Biochemist: The target is a polyketide cyclase from Nocardiaceae: MEQRFVVSAHRTLSVSPEEVWALTSDTSRYAEWVTDVRAVTTHHGTARTDGVYTEEVATLGRFTSHATWTVRHLEPNRLRIDSGEGFAPLTNVANVFRFAPLSGATSTAMTFEFWFDVAPSWLGRIVRPIATAGMSARFDVSMCNLEALILSERTASIR

The starting minibinder is: DDDDEEDDEYIKKKYGEEGLEKGKELKKVVKKIEKGESDDLKKLKKLALEFTKLLVEKGMSKQVYNLIKENL

Backbone model:
């Protein structure tokens, strides 16, 4: 039986689901709001099923790592699911973004979920609590950055 | 036991014989703690850092290694 672990964060954003969807769908822009992403080295513009993008993620010191994502499912303004590679020893990696309208669709309830298994299985006993402790706050910061970026662009676009 | 064989084959294929050998002591400590036969968390931390440091050289994600190092 496969073990599946999930780490999640939830945040209410004072911006509409359409604004959140538009920005999170742009696979070229993750370095602007996703914590620790230094660059998107390959992308396909607006997210589409089977589209691939690669993130260069900053690590301690001068080293970097790469994460490759494939878009698997899209429900506009509601749900996005990407599968991930480059996370060994984590396997079966997926990002799941959920959005729900609040306050007459002027705000968004956003949930970010990171799903994974660990190989070898015994290593999961160490990795699962560490991932839980270390990732949820970073997801929350990313959502805070996303909100701020949307608000900043809203002001600029009024002109 | 059968899970151990599957895990050992995965480690050997992904990280080589060196990875398999380096992981043996860590695996033992993890299993003893699971069974309630040990609570030596200092040894667990030391072996986990040594093992994951080796795995980075063999292809483990540096992002995941950094996460482990910061939170272990």
């Amino acid at each position: 039986m496969e073990q599946r672990f999930v780490v999640s964060a939830h945040r209410t954003l004072s911006v509409s689901p359409e604004e959140v969807w538009a920005l999170t769908s742009d696979t070229s822009r993750y370095a602007e709001w996703v914590t620790d992403v230094r660059a998107v080295t390959t992308h396909h513009g607006t997210a589409r099923t089977d589209g691939v993008y690669t993130e260069e993620v900053a690590t301690l010191g001068r080293f970097t790592s790469h994460a490759t994502w494939t878009v698997r499912h899209l429900e506009p303004n509601r749900l996005r699911i990407d599968s991930g590679e480059g996370f060994a020893p984590l396997t079966n990696v997926a990002n799941v973004f959920r959005f729900a309208p609040l306050s007459g669709a002027t705000s968004t309830a956003m949930t970010f979920e990171f799903w994974f298994d660990v190989a070898p299985s015994w290593l999961g006993r160490i990795v699962r609590p560490i991932a839980t402790a270390g990732m949820s706050a970073r997801f929350d910061v990313s959502m805070c950055n996303l909100e701020a970026l949307i608000l900043s662009e809203r002001t600029a676009s009024i002109r | 036991d059968d899970d151990d064989e599957e895990d050992d084959e995965y480690i050997k294929k992904k990280y080589g014989e060196e990875g398999l050998e380096k992981g043996k002591e860590l695996k033992k400590v993890v299993k003893k703690i699971e069974k309630g036969e040990s609570d030596d968390l200092k040894k667990l931390k030391k072996l986990a850092l040594e093992f994951t440091k080796l795995l980075v050289e063999k292809g483990m994600s540096k992002q995941v290694y950094n996460l482990i190092k910061e939170n272990l």

Structural biologist: Every structure and binding effect we discuss is a computed prediction, not a measurement.

Biochemist: What is your verdict on the first trial, M60K+S61F+L72F: a help, a hindrance, or neither for binding?

Structural biologist: A large predicted hindrance, so the starting design remains our template, the best so far. In its loops, Met60 touches target Pro89, Leu72 touches target Ile130, and Ser61 hydrogen-bonds to the backbone of target Gly86 and Ala88. The variant cannot be placed reliably. A bulky ring may not fit at 61, but no substitution is isolated.

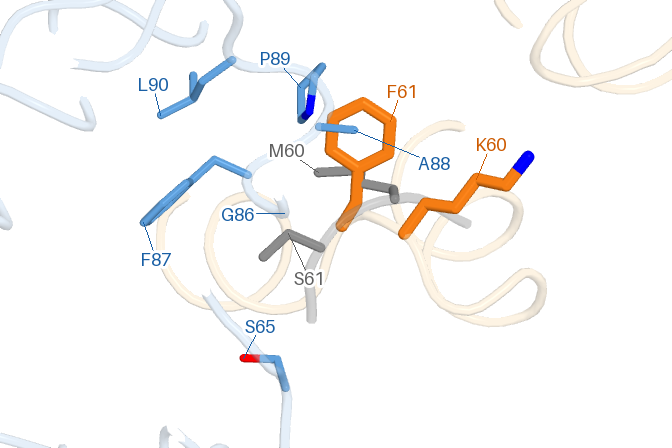
S61F and M60K overlaid on the template's pose near target Gly86, Ala88 and Pro89, with old side chains gray, new ones orange and target residues blue. These views use one predicted model apiece and draw its polar contacts as dashes; the discussion ignores those that don't recur across predictions.

Biochemist: Is the L44W variant a weaker or stronger partner?

Structural biologist: Much weaker, the prediction says. Leu44, in binder helix 3, rests against target Ile126, and with tryptophan no dependable binding mode emerges. I infer that the space suits leucine but not a large, rigid ring.

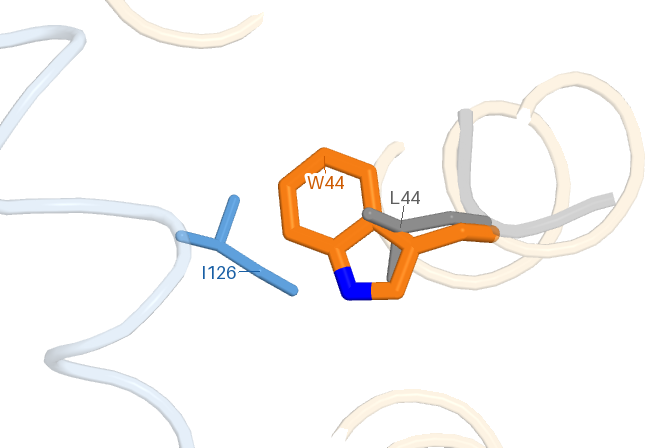
L44W overlaid on the template's pose beside target Ile126.

Biochemist: Which direction does affinity move with Y10M?

Structural biologist: Downward, as modelled. Methionine in binder helix 1 touches target Ala119 and Pro120 just as tyrosine does, while contacts elsewhere come and go. The contacts don't settle the cause, though a flat ring may cover this target loop better.

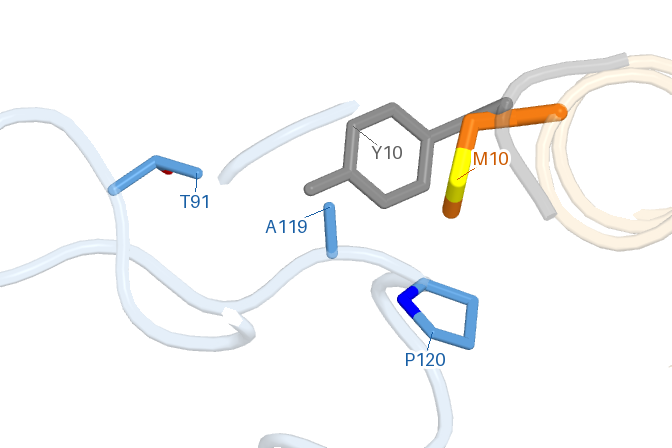
Y10M beside target Thr91, Ala119 and Pro120.

Biochemist: Predict the effect of Y65F on complex formation.

Structural biologist: Complex formation is predicted to be strongly disfavoured. Tyr65, in binder helix 4, has no persistent target contact, yet removing its hydroxyl leaves the binder's placement uncertain. The contacts don't explain this.

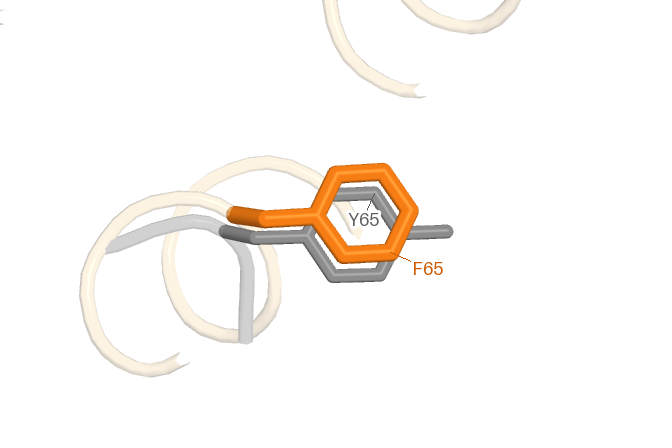
Y65F, with no target residue near enough to be drawn.

Biochemist: Would K62L be preferred over the template for engaging the target?

Structural biologist: Yes, it is predicted to bind better, and it becomes the template. Lys62, at the start of binder helix 4, touches only target Phe63; leucine also reaches target Ala58, Thr59 and Leu60. A nonpolar side chain probably suits this largely hydrophobic patch better than a charged one. The gain comes although binder Ser61 loses its hydrogen bond to target Gly86, and binder Asn66 leaves target Leu60.

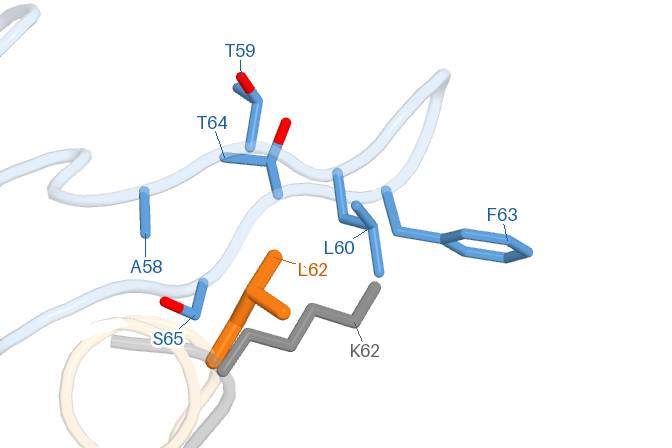
K62L among target Ala58, Thr59, Leu60 and Phe63.

Biochemist: Does K27L make this a weaker binder?

Structural biologist: Yes, far weaker in the prediction. Lys27, in binder helix 2, lies against target Trp122, and the variant finds no convincing orientation. Lysine can lay its carbon chain along a ring while keeping its charge in water, which branched leucine may be unable to imitate.

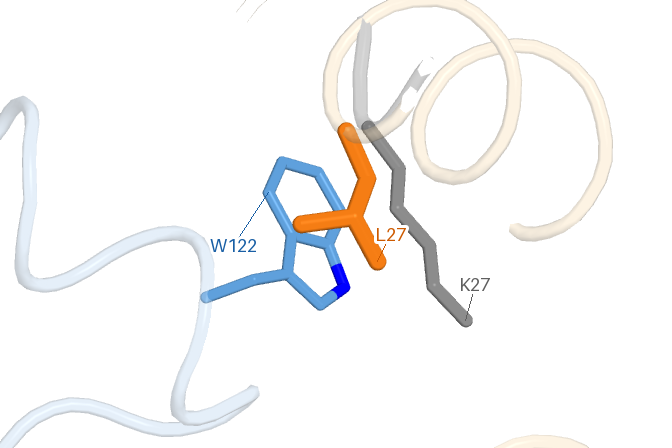
K27L overlaid on the template's pose beside target Trp122.

Biochemist: Is L26I+Q63N+E70M a help, a hindrance, or neither?

Structural biologist: A severe hindrance to computed binding. In the template, Leu26 of helix 2 touches target Trp122 and Ile126. In its helix 4, Gln63 meets target Val57 and Glu70 forms a salt bridge with target Arg138. The variant has no trustworthy placement. Altered branching, shorter reach or the lost charge could each contribute.

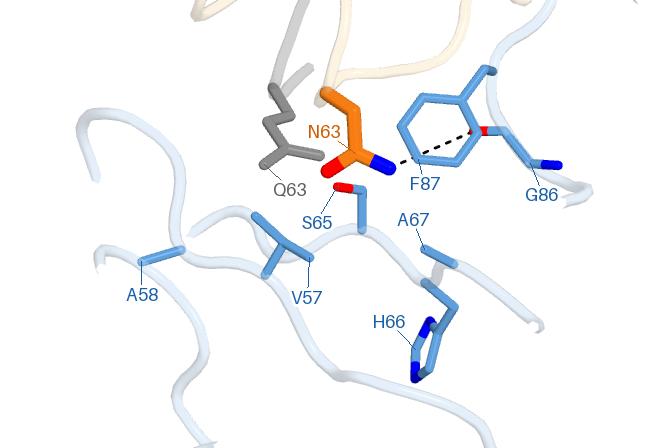
Q63N near target Val57, Ala58 and Phe87.

Biochemist: Is I11L+L26A+L62Y a weaker or stronger partner?

Structural biologist: Weaker, it appears from the model. Binder position 11, in helix 1, still touches target Pro120. Binder Tyr62 gains hydrogen bonds to target Ala58, Thr59 and Ser65 but leaves Phe63. Binder Ala26 keeps target Trp122 but loses Ile126, and binder Asp7 and Lys27 lose Trp122. Thinner packing on that target helix may outweigh the new bonds, though the substitutions cannot be separated.

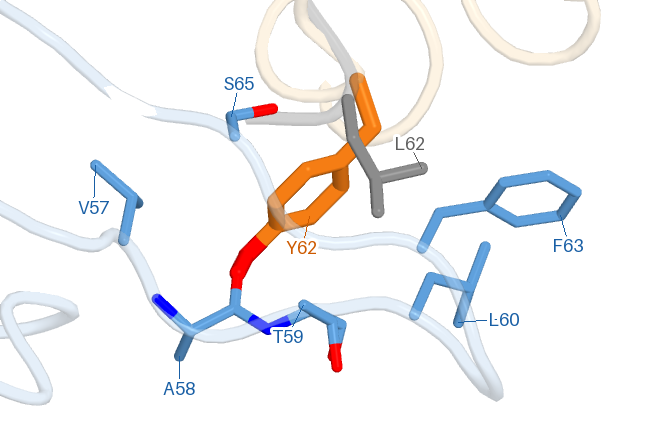
L62Y among target Ala58, Thr59, Leu60 and Ser65.

Biochemist: Which way does affinity move with V30E?

Structural biologist: Sharply downward, by prediction. Val30, in binder helix 2, touches target Trp122, Arg125 and Ile126. Glutamate gains a salt bridge with Arg125 but loses Trp122. Binder Glu34 also leaves Arg125, and binder Asp7 loses its hydrogen bonds to target Ser121. The salt bridge apparently cannot repay placing a charge in hydrophobic packing.

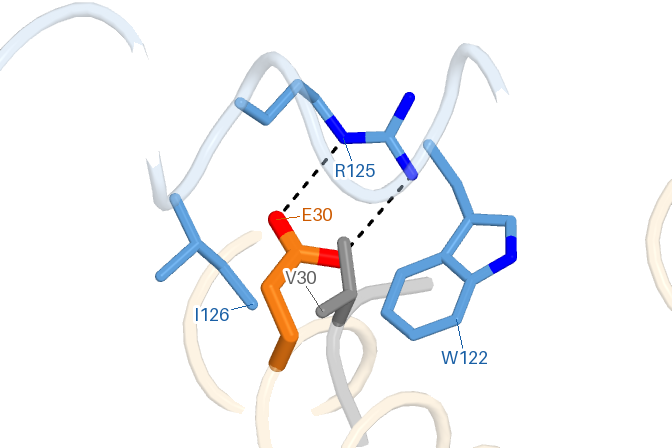
V30E beside target Trp122, Arg125 and Ile126.

Biochemist: What do you predict for complex formation with Q63M?

Structural biologist: It is predicted to be about unaffected, so the template keeps Gln63. Methionine trades target Val57 for Phe87, while neighbouring binder Val64 loses Phe87. Despite some added contacts nearby, packing seems mostly redistributed.

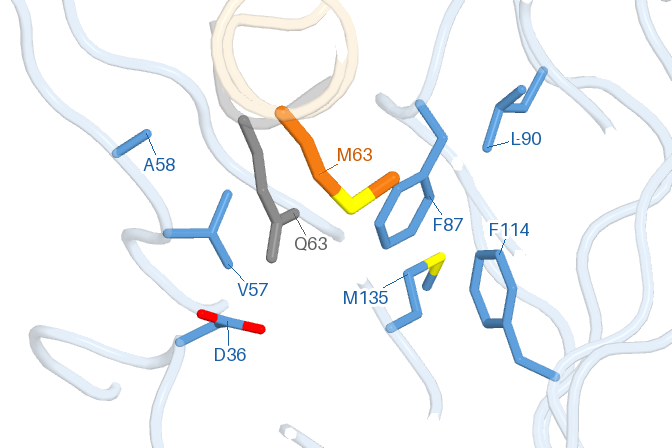
Q63M near target Val57, Phe87 and Leu90.

Biochemist: Would Y10Q be preferred over the template?

Structural biologist: No, the template is expected to bind much better. Its Tyr10 rests on target Ala119, which glutamine only grazes, and binder Asp7 loses its hydrogen bond to the backbone of target Ser121. Together with the methionine trial, this suggests that a flexible chain is a poor replacement for the ring.

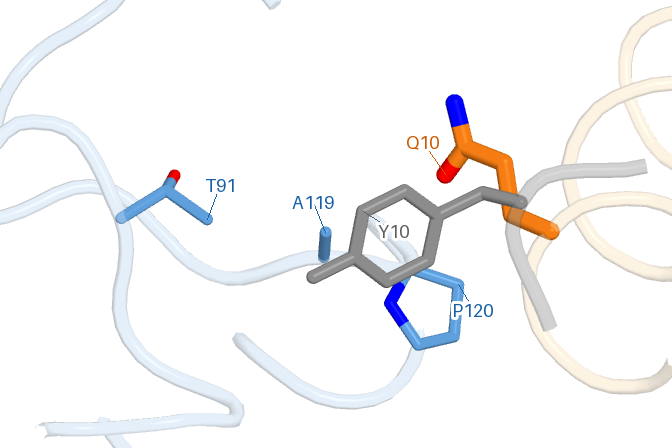
Y10Q near target Thr91, Ala119 and Pro120.

Biochemist: Does I11V weaken binding?

Structural biologist: It is predicted to strengthen it, in fact, and Val11 joins Leu62 in the template. Valine keeps isoleucine's contact with target Pro120, while binder Leu62 additionally reaches target Thr64 and Ser65. The smaller side chain may let the binder settle more comfortably, though the local contact alone doesn't explain the gain.

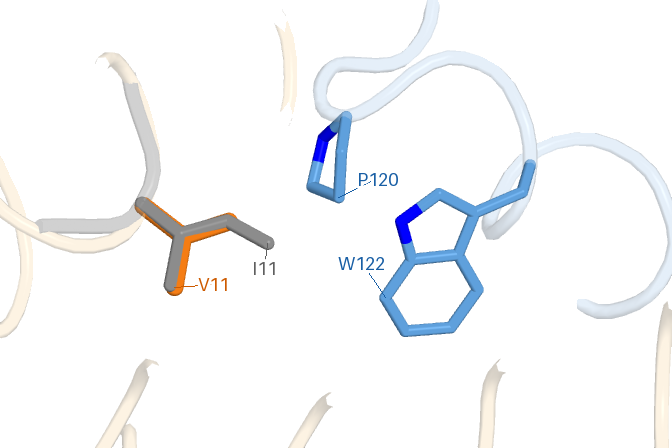
I11V beside target Pro120 and Trp122.

Biochemist: Your verdict on F51I+S61V+L62F: help, hindrance, or neither?

Structural biologist: A major predicted hindrance. The template's Phe51, in helix 3, lies against target Trp122 and Leu123, its Ser61 pairs backbones with target Ala88, and its Leu62 covers the patch around target Thr59. The variant yields no reliable complex. Losing the ring at 51 or crowding 61 or 62 could be responsible; this trial cannot say which.

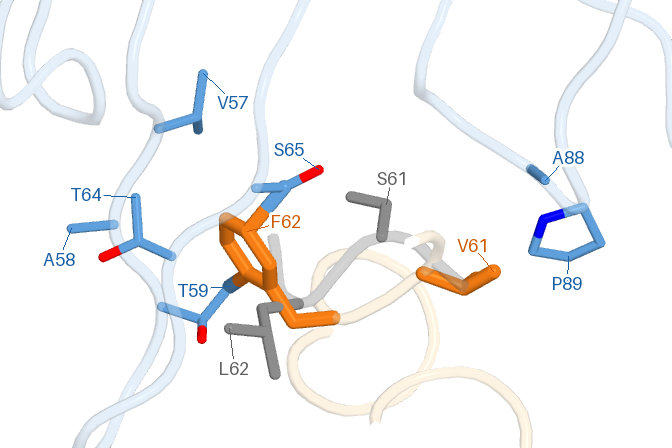
L62F and S61V near target Thr59, Ser65, Ala88 and Pro89.

Biochemist: Is the V30I variant a weaker or stronger partner?

Structural biologist: Apparently neither, as computed, so Val30 stays. Isoleucine keeps target Arg125 and Ile126 and adds Trp122, which valine doesn't reach in this template. Set beside glutamate, it suggests that staying nonpolar matters more here than a little extra size.

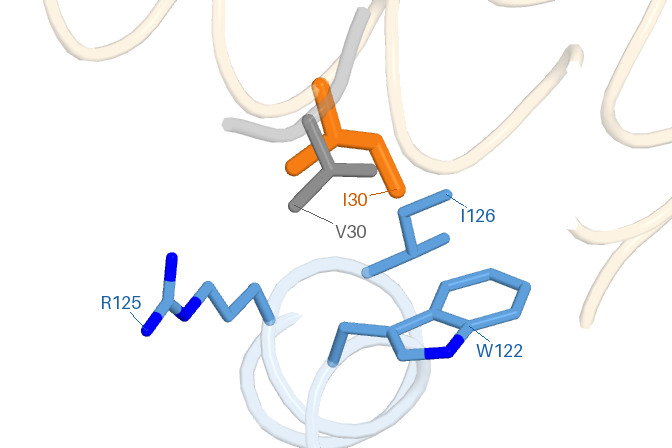
V30I beside target Trp122, Arg125 and Ile126.

Biochemist: Where does affinity go with V11F?

Structural biologist: Steeply downward in the model. Phenylalanine still touches target Pro120, but binder Asp7 loses its packing against target Ser121 and Trp122 and its hydrogen bond to the Ser121 backbone. The ring may push this part of helix 1 away, consistent with valine outperforming isoleucine.

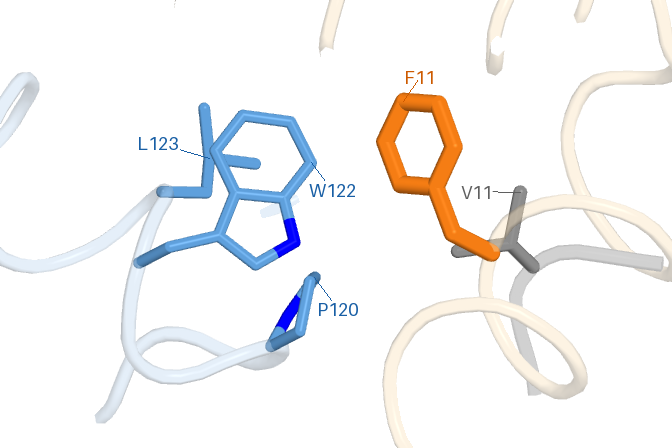
V11F beside target Pro120, Trp122 and Leu123.

Biochemist: Predict the effect of M60K+L62P+L72F on complex formation.

Structural biologist: Complex formation is predicted to be favoured, and all three substitutions enter the template. Binder position 60 shifts from target Pro89 to Ala88, and position 72 from target Ile130 to Ile126. Binder Pro62 keeps only target Thr59 from leucine's broad patch. Elsewhere, binder Leu55 gains target Pro89 and binder Ile68 gains target Ile126, while binder Gln63 and Val64 lose target Val57 and Phe87, respectively.

Proline often suits the start of a helix and may help reseat helix 4, but no single substitution can take the credit. M60K and L72F also appear in the first trial, which casts suspicion on S61F there, although the backgrounds differ.

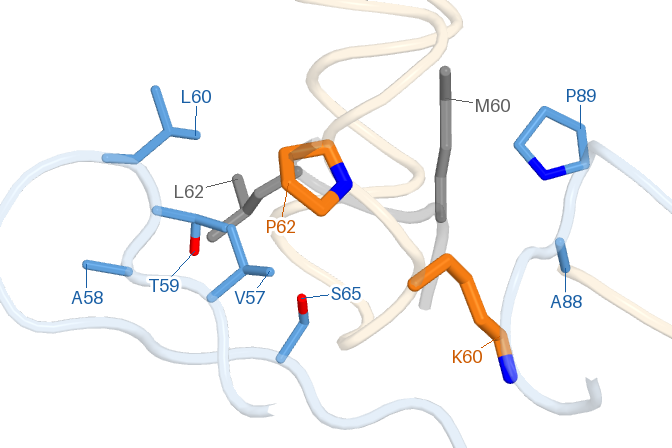
L62P and M60K near target Thr59, Leu60, Ala88 and Pro89.

Biochemist: Which design is best overall?

Structural biologist: The one carrying I11V+M60K+K62P+L72F relative to the start. It is predicted to bind far better than the starting design, with a confidently modelled interface: DDDDEEDDEYVKKKYGEEGLEKGKELKKVVKKIEKGESDDLKKLKKLALEFTKLLVEKGKSPQVYNLIKENF

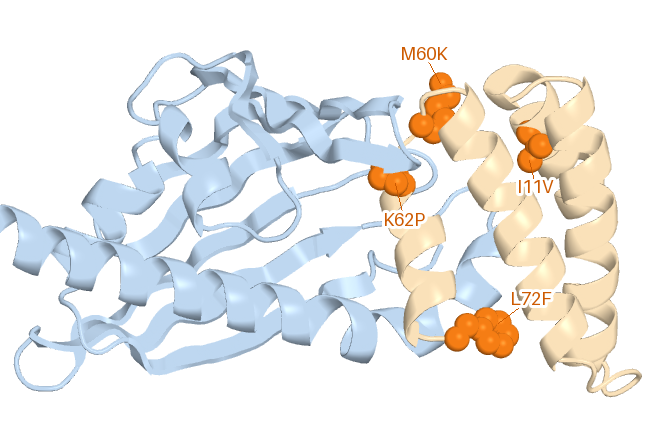
The whole final complex, with the target pale blue, the binder pale orange and side chains that differ from the start as orange spheres.

Biochemist: What does this target want from a binder?

Structural biologist: The predictions favour nonpolar cover over the target's helical Trp122, Leu123 and Ile126. Binder Leu26, Val30, Leu44, Ala48, Phe51, Ile68 and Phe72 supply it, along with the long side chain of Lys27. Binder Leu67 extends the cover toward target Ile130 and Met135. Polar partners complete this region: binder Asp7 hydrogen-bonds to target Ser121, and binder Glu34 forms a salt bridge with target Arg125.

Against target Ala119 and Pro120, they favour tyrosine at binder position 10 and a small nonpolar residue, valine, at 11. At the target loop around Ala88, they favour keeping binder Ser61 with its backbone hydrogen bond, while binder Leu55, Lys60 and Val64 pack alongside. At binder position 62, leucine is preferred to lysine, and proline does well in combination with Lys60 and Phe72.

They disfavour large rings at binder positions 11 and 44, glutamate at 30, leucine at 27, methionine or glutamine at 10, and possibly extra bulk at 61. They also favour keeping the hydroxyl of binder Tyr65, a residue that looks idle at first but touches target Leu60 in the final complex.